Nanobody mutations against a Xanthomonadales cytoplasmic protein

The target, a Xanthomonadales cytoplasmic protein or one domain of it: MTQVQTRMSRTSELSFNRQALASSQIAVCVYCLKEFQPSRITEWVDEGSGGETALCPFCDIDAVAGFNGEVDSAWVADEHRKQLEYK

The starting binder, a 124-residue nanobody: QVQLQQSGGGLVQAGGSLRLSCAASGRTDSIGWMGWFRQAPGKEREFVGGIILTYNVPTYADSVRGRFTISRDDAKATVYLQMNSLKPEDTAVYYCATADSSSDGTSSGADLIWGQGTQVTVSS

Backbone model:
Amino acid sequence: MTQVQTRMSRTSELSFNRQALASSQIAVCVYCLKEFQPSRITEWVDEGSGGETALCPFCDIDAVAGFNGEVDSAWVADEHRKQLEYK
Amino acid sequence: QVQLQQSGGGLVQAGGSLRLSCAASGRTDSIGWMGWFRQAPGKEREFVGGIILTYNVPTYADSVRGRFTISRDDAKATVYLQMNSLKPEDTAVYYCATADSSSDGTSSGADLIWGQGTQVTVSS
């Protein structure tokens, strides 16, 4: 019954994620699939009242999610698929 | 620089099978994803399936799930698309692709690098 924390590794959605990413151990761009430290994020889109959304420092796409511990690779794969289907 | 070379394809009867190959060359150590798209005459190019190489996680379009399987041979830097239970609607030119981040200003990481295309024709 103590396994829930391992499965709750994702800290953020793909938007409105500045606070979540600031406290995350790792960031992943679901478009270009690079992993990087959240501190590498230098550009943000101001979304108004909802907050700010990260841009990937490698490909500039607003497709960055945060994780603590293990990256949820199945979730990343599904999000990547969605990016390619609607590109 | 990455270049993709495709092989396989051809003409097959409905219900048959084919295997497509996509071999990467050049700077292949930075490739995180390889995938397949297809384009039938008069239609837009559509996603078929792909694999995140870093995590070894495949994904498939709903129309091919259960019939197509992606596999890889890391020693050859090659990804395969095994197509089983083929239907006439699978007829298309199949393209493999990978994501590449280019220098600033001329292209974004949104651009894909494409293979040359392989015709697959499924006759009824």

The target site combines helical residues between Ser73 and Tyr86, strand residues Val28, Leu33, Lys34 and Glu35, and loop residues including Tyr31 and Phe58. Numbering is sequential along each chain and follows no antibody scheme. All structures and binding effects here are computed, not measured. Each mutant is made from, and compared with, the best binder so far, called the template.

1. Weaker or stronger: the binder with Val57 to Asn? Stronger, in the prediction. The starting nanobody has no reliable placement on the target, whereas the mutant settles with Asn57, in CDR2, against target helix residues Ser73 and Ala77. It becomes the template.

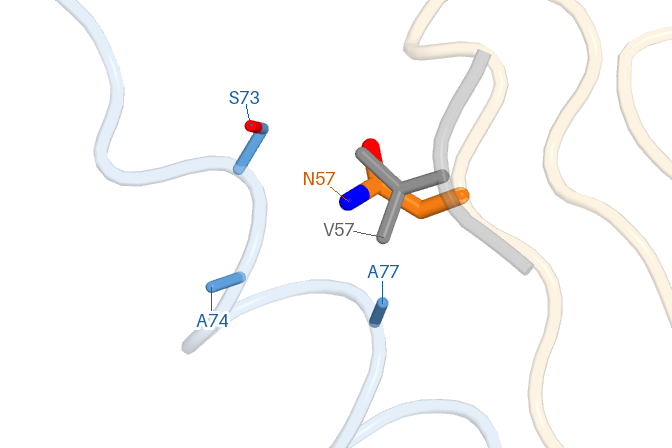
Val57 to Asn near target Ser73, Ala74 and Ala77, with the old side chain gray, the new one orange and target residues blue. Throughout, dashed lines are the polar contacts of just the one model drawn; the text counts only contacts that most of the models share.

2. Ile52 to Val makes a better binder: agree or disagree? Disagree; predicted binding is far worse. Ile52, in CDR2, rests against target Leu33, Val76, Ala77 and His80. With valine, no convincing complex forms, so this template may depend on that extra carbon's packing.

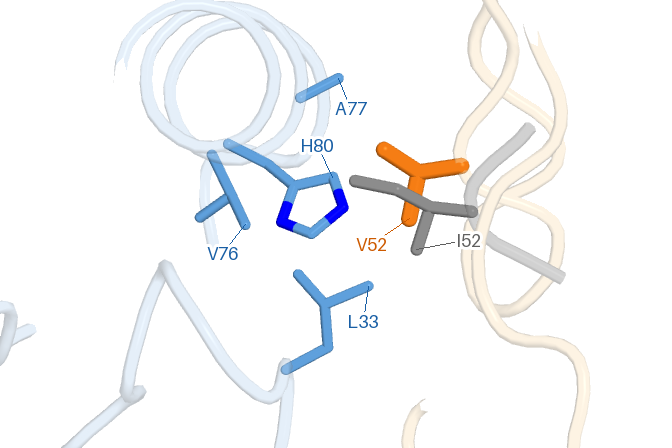
Ile52 to Val, with target Leu33, Val76, Ala77 and His80.

3. Should Leu112 to Phe count as a gain of binding? No, a large loss is predicted. Leu112, in CDR3, has no consistent target contact here, and the mutant cannot be placed reliably. The contacts leave this loss unexplained.

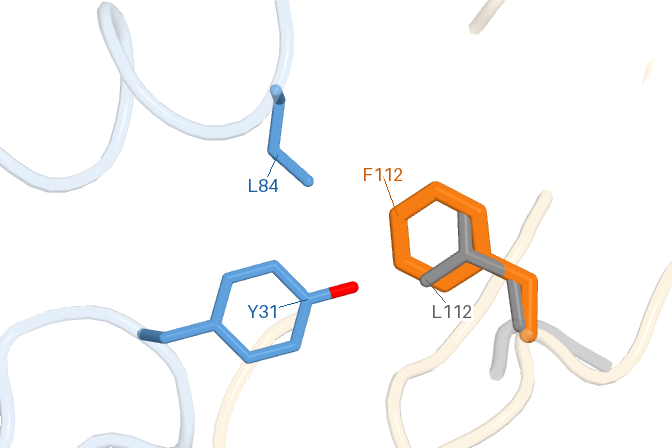
Leu112 to Phe on the template's pose, with target Tyr31 and Leu84.

4. Does pairing Ile52 to Val with Asn57 to Ile improve binding? Yes, modelled binding goes up. Val52 keeps target Leu33 and Ala77 but gives up Val76 and His80, and binder Ala110 loses a backbone hydrogen bond to target Lys87. Ile57 still meets target Ser73 and Ala77. Since Val52 alone does badly, Ile57 makes the difference, perhaps by covering the helix with more nonpolar surface. Both mutations carry forward.

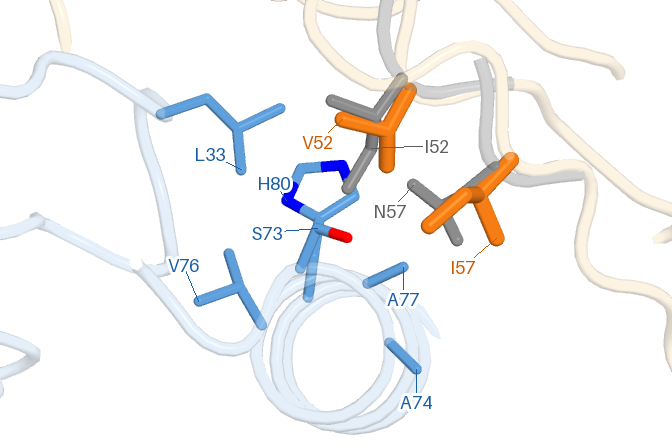
Ile52 to Val and Asn57 to Ile, with target Leu33, Ser73, Val76, Ala77 and His80.

5. Is Leu112 to Gly a downgrade? Yes, a steep one by prediction. In this template Leu112 lies against target Leu84. Glycine leaves no dependable binding arrangement, plausibly because it removes that hydrophobic contact and loosens the loop.

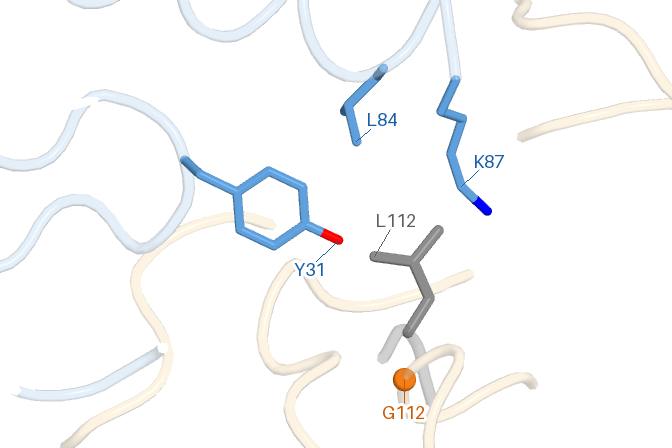
Leu112 to Gly on the template's pose, with target Tyr31, Leu84 and Lys87.

6. How does binding shift, if at all, with Leu112 to Phe on this template? It is predicted to shift upward. Phe112 keeps the contact with target Leu84 and may cover it better, although binder Ala110 leaves target Ile61. The same mutation hurts in mutant 3, so its value appears to depend on binder positions 52 and 57. Phe112 joins the template.

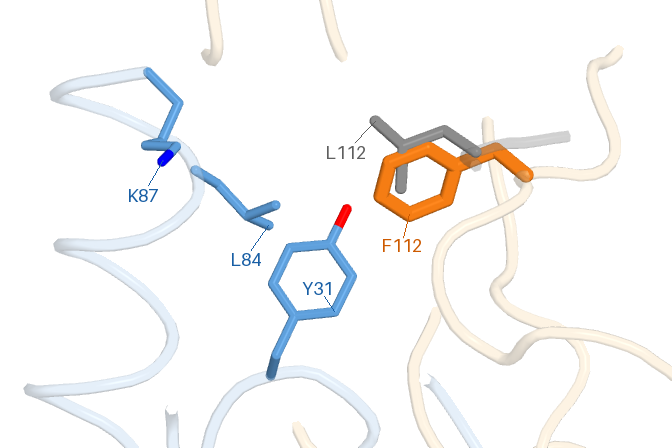
Leu112 to Phe, with target Tyr31, Leu84 and Lys87.

7. Weaker or stronger: the binder with Ser108 to Arg? Neither, as modelled. Ser108, in CDR3, has no regular partner, while arginine reaches target Asp60. Despite the opposite charges, the contact brings no clear benefit, and serine stays.

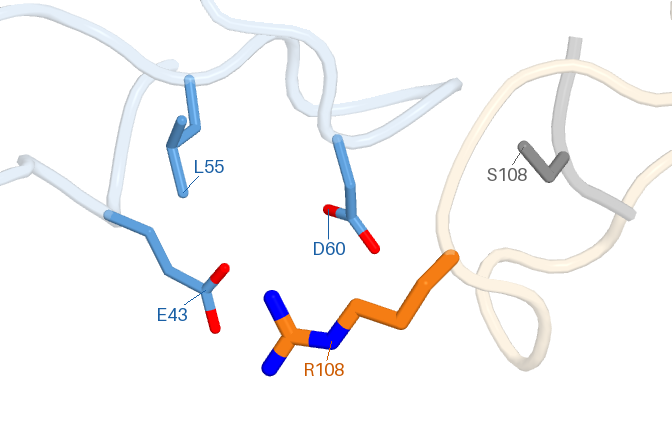
Ser108 to Arg on the mutant's pose, with target Glu43, Leu55 and Asp60.

8. Ser102 to Pro with Ser103 to Pro makes a better binder: agree or disagree? Disagree; computed binding is much worse. Binder Ser102 has no lasting contact and Ser103 only grazes target Lys34 and Phe58, yet the mutant loses any reliable placement. One or both prolines may distort CDR3.

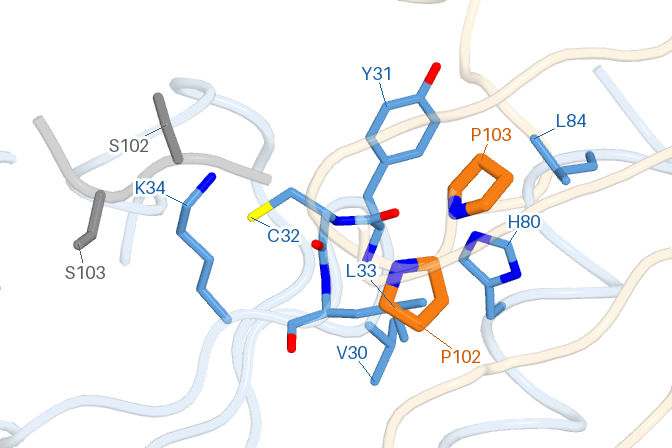
Ser102 and Ser103 to Pro on the template's pose, with target residues including Tyr31, Leu33 and Lys34.

9. Is Val52 to Leu a gain-of-binding mutation? No, predicted binding falls sharply. Valine sits against target Leu33 and Ala77, while leucine yields no well-defined complex. Leucine branches farther from the backbone, a shape that may fit poorly here.

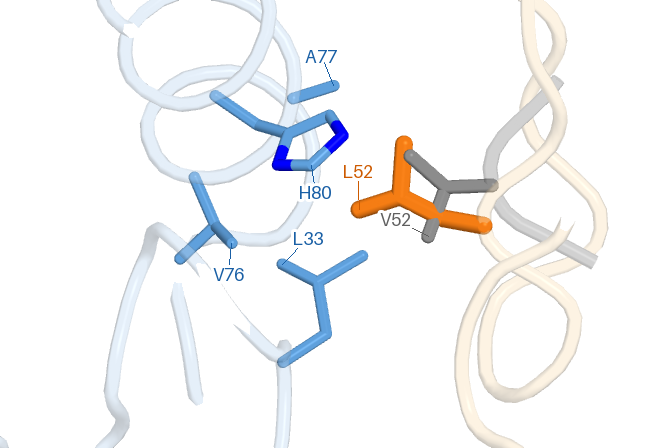
Val52 to Leu, with target Leu33, Val76, Ala77 and His80.

10. Does Ile57 to Val with Ser103 to Asp improve binding? No, it is expected to bind worse. Val57 retains target Ser73 and Ala77, Asp103 loses serine's faint contact with target Lys34 and Phe58, and binder Phe37 parts from target Leu84. Either mutation could be responsible.

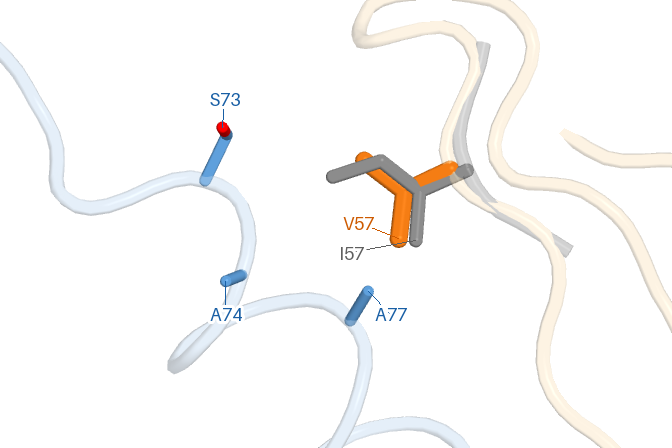
Ile57 to Val, with target Ser73, Ala74 and Ala77.

11. Is Gly109 to Val with Phe112 to Met a downgrade? Yes, a predicted downgrade. Val109, in CDR3, loses glycine's light contact with target Tyr31 and Cys59. Met112 leaves target Leu84 and only brushes Tyr31, while binder Trp33 loses target Leu33. Reduced hydrophobic packing is a likely cause, though neither mutation is tested alone.

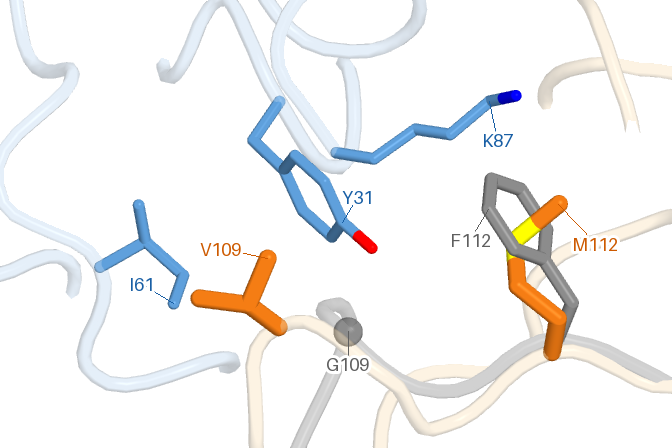
Gly109 to Val and Phe112 to Met on the mutant's pose, with target Tyr31, Ile61 and Lys87.

12. How does binding shift, if at all, with Tyr55 to Thr? Far downward, by computation. Tyr55, in CDR2, hydrogen-bonds to target Glu35 and leans on Ser73 and Val76. The mutant finds no settled position, probably because threonine is too short to bridge strand and helix.

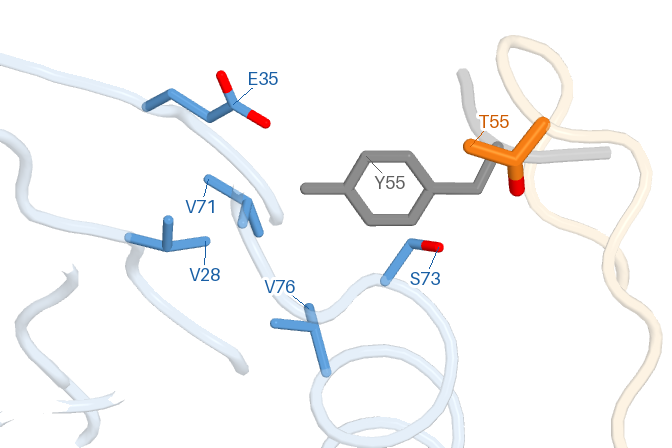
Tyr55 to Thr on the template's pose, with target Glu35, Ser73 and Val76.

13. Weaker or stronger: the binder with Gly32 to Tyr and Ala99 to Asp? Stronger, as predicted. Gly32, in CDR1, scarcely reaches target Leu33, whereas tyrosine packs against both Leu33 and Lys34. Position 99, in CDR3, has no steady partner before or after. The new packing is a plausible cause, but an indirect effect of Asp99 remains possible. Both mutations enter the template.

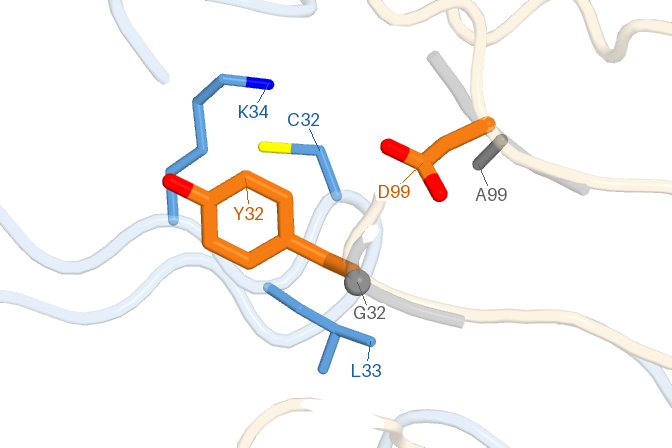
Gly32 to Tyr and Ala99 to Asp, with target Cys32, Leu33 and Lys34.

14. Thr106 to Ile makes a better binder: agree or disagree? Disagree; predicted binding is about equal. Thr106, in CDR3, lacks a stable contact, while isoleucine touches target Asp60. A nonpolar group probably gains little beside a carboxylate, and threonine stays.

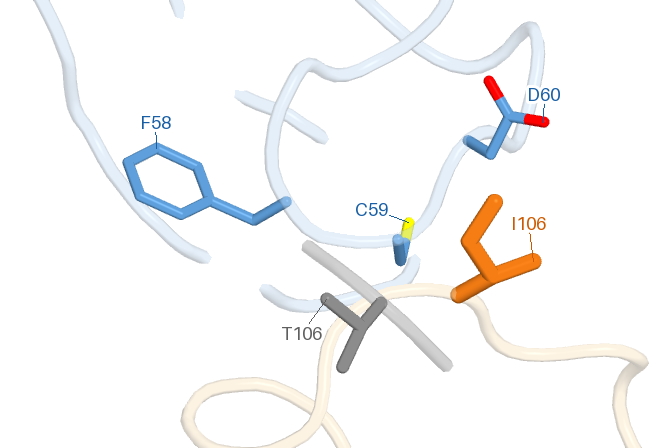
Thr106 to Ile on the mutant's pose, with target Phe58, Cys59 and Asp60.

15. Should Ser107 to Val count as a gain of binding? No, the modelled effect is neutral. Ser107, in CDR3, skims target Phe58, and valine holds no regular contact, suggesting that this touch matters little. The template is unchanged.

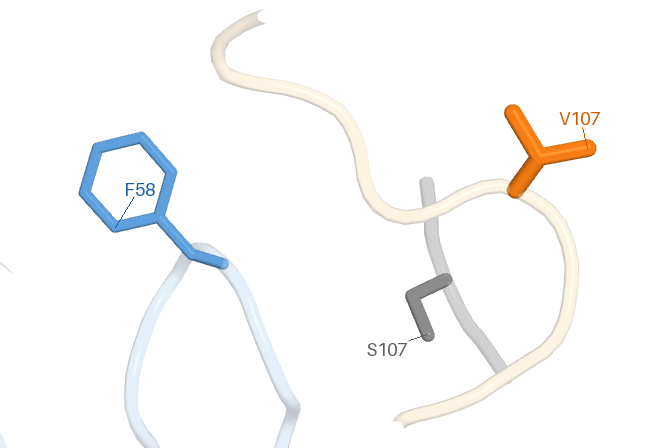
Ser107 to Val, with target Phe58.

16. Does Ile57 to Ser improve binding? No, predicted binding is far worse. Serine hardly reaches target Ser73 and Ala77, which isoleucine covers. Binder Tyr55 gains packing against target Glu35, but binder Asp62 loses hydrogen bonds to target Glu85 and Tyr86, along with a like-charge approach to Glu85. Losing bulk at 57 may shift the whole nanobody.

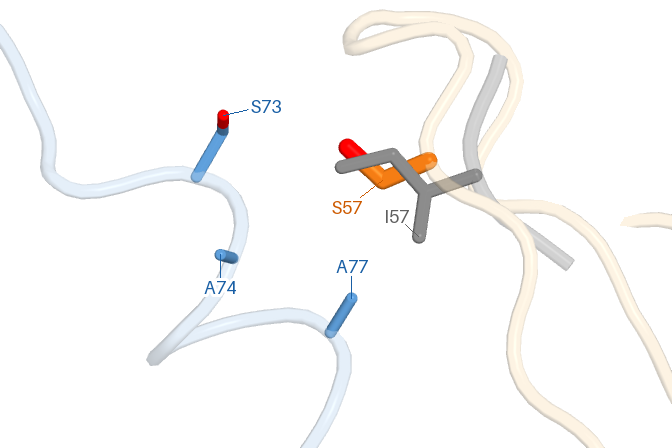
Ile57 to Ser, with target Ser73, Ala74 and Ala77.

17. Is Tyr55 to Phe with Asp104 to Glu a downgrade? Yes, computed binding declines. Phe55 keeps target Ser73 and Val76 but lacks the hydroxyl that bonds to Glu35. Neither acid at CDR3 position 104 engages the target steadily, so the lost hydrogen bond is the likelier cause, though unproven.

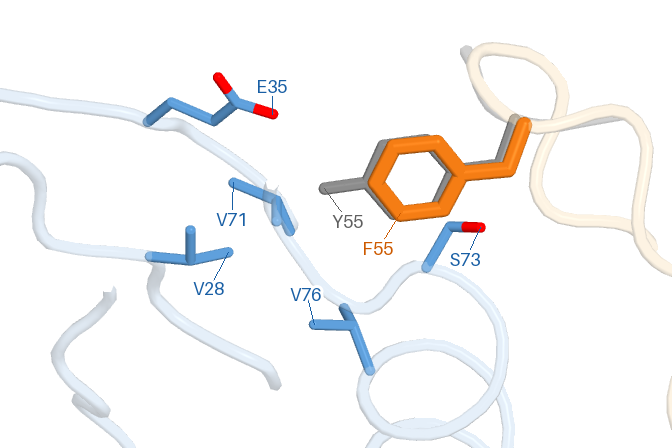
Tyr55 to Phe, with target Glu35, Ser73 and Val76.

18. How does binding shift, if at all, with Gly105 to Pro? Downward, in the prediction. Neither residue holds a target contact, and binder Ala110 even gains a backbone hydrogen bond to target Tyr31. Contacts do not explain the decline; CDR3 may need glycine's backbone freedom.

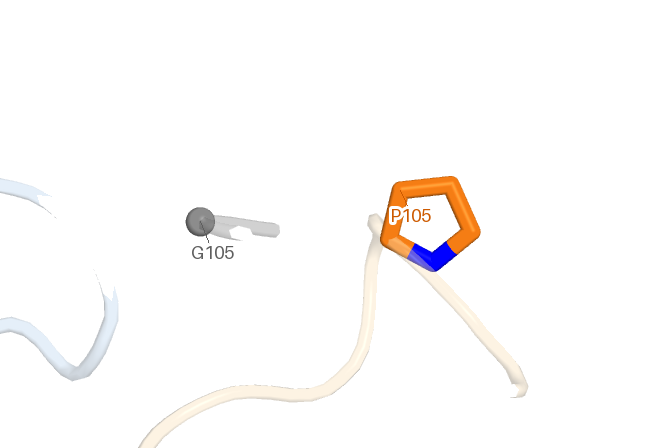
Gly105 to Pro on the mutant's pose, with no target residue near enough to draw.

19. Weaker or stronger: the binder with Ile57 to Thr? Much weaker, as modelled. Threonine keeps target Ala77 but loses Ser73. Binder Tyr55 picks up target Val71, while binder Asp62 again loses its contacts with target Glu85 and Tyr86. Branching like isoleucine's is apparently not enough in a smaller, more polar residue.

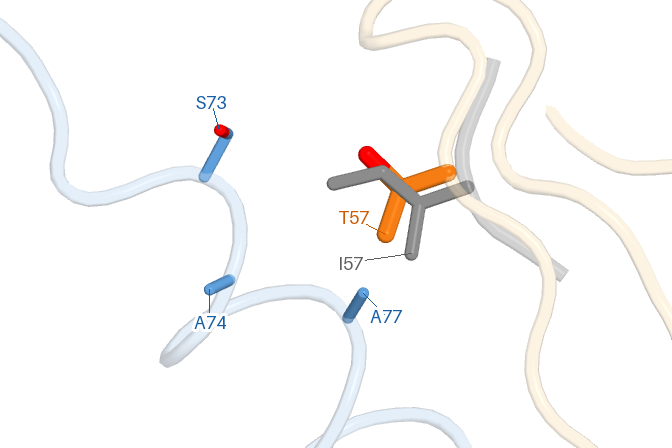
Ile57 to Thr, with target Ser73, Ala74 and Ala77.

The best design overall is mutant 13: QVQLQQSGGGLVQAGGSLRLSCAASGRTDSIYWMGWFRQAPGKEREFVGGIVLTYNIPTYADSVRGRFTISRDDAKATVYLQMNSLKPEDTAVYYCATDDSSSDGTSSGADFIWGQGTQVTVSS

It differs from the start by Gly32 to Tyr, Ile52 to Val, Val57 to Ile, Ala99 to Asp and Leu112 to Phe. Its predicted binding is far better, and its interface is modelled with confidence.

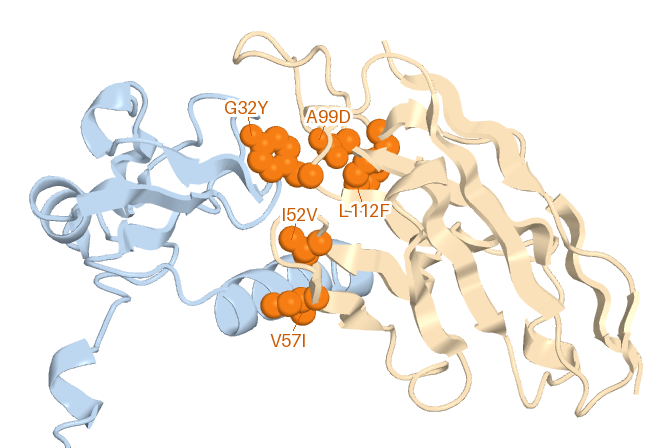
The final complex, with the target pale blue, the binder pale orange and side chains that differ from the start as orange spheres.

The predictions favor a largely hydrophobic face with a few hydrogen bonds. In CDR2, they favor bulky, nonpolar isoleucine at 57 against target Ser73 and Ala77, and tyrosine at 55 bonding to target Glu35. Valine at 52, against target Leu33 and Ala77, works when paired with Ile57. In that setting, phenylalanine at 112 suits target Leu84, and tyrosine at 32, tested only alongside Asp99, covers target Leu33 and Lys34. Unmutated binder residues complete the interface: Trp33, Phe37 and Phe47 gather around target Leu84, Thr59 meets target Ala77 and Arg81, and Asp62 bonds to target Glu85 and Tyr86.

The predictions disfavor serine or threonine at binder position 57, threonine at 55, leucine at 52, glycine at 112 and the prolines tried in CDR3. The mutations tried at 106 to 108 offer no predicted gain, even when they add a contact.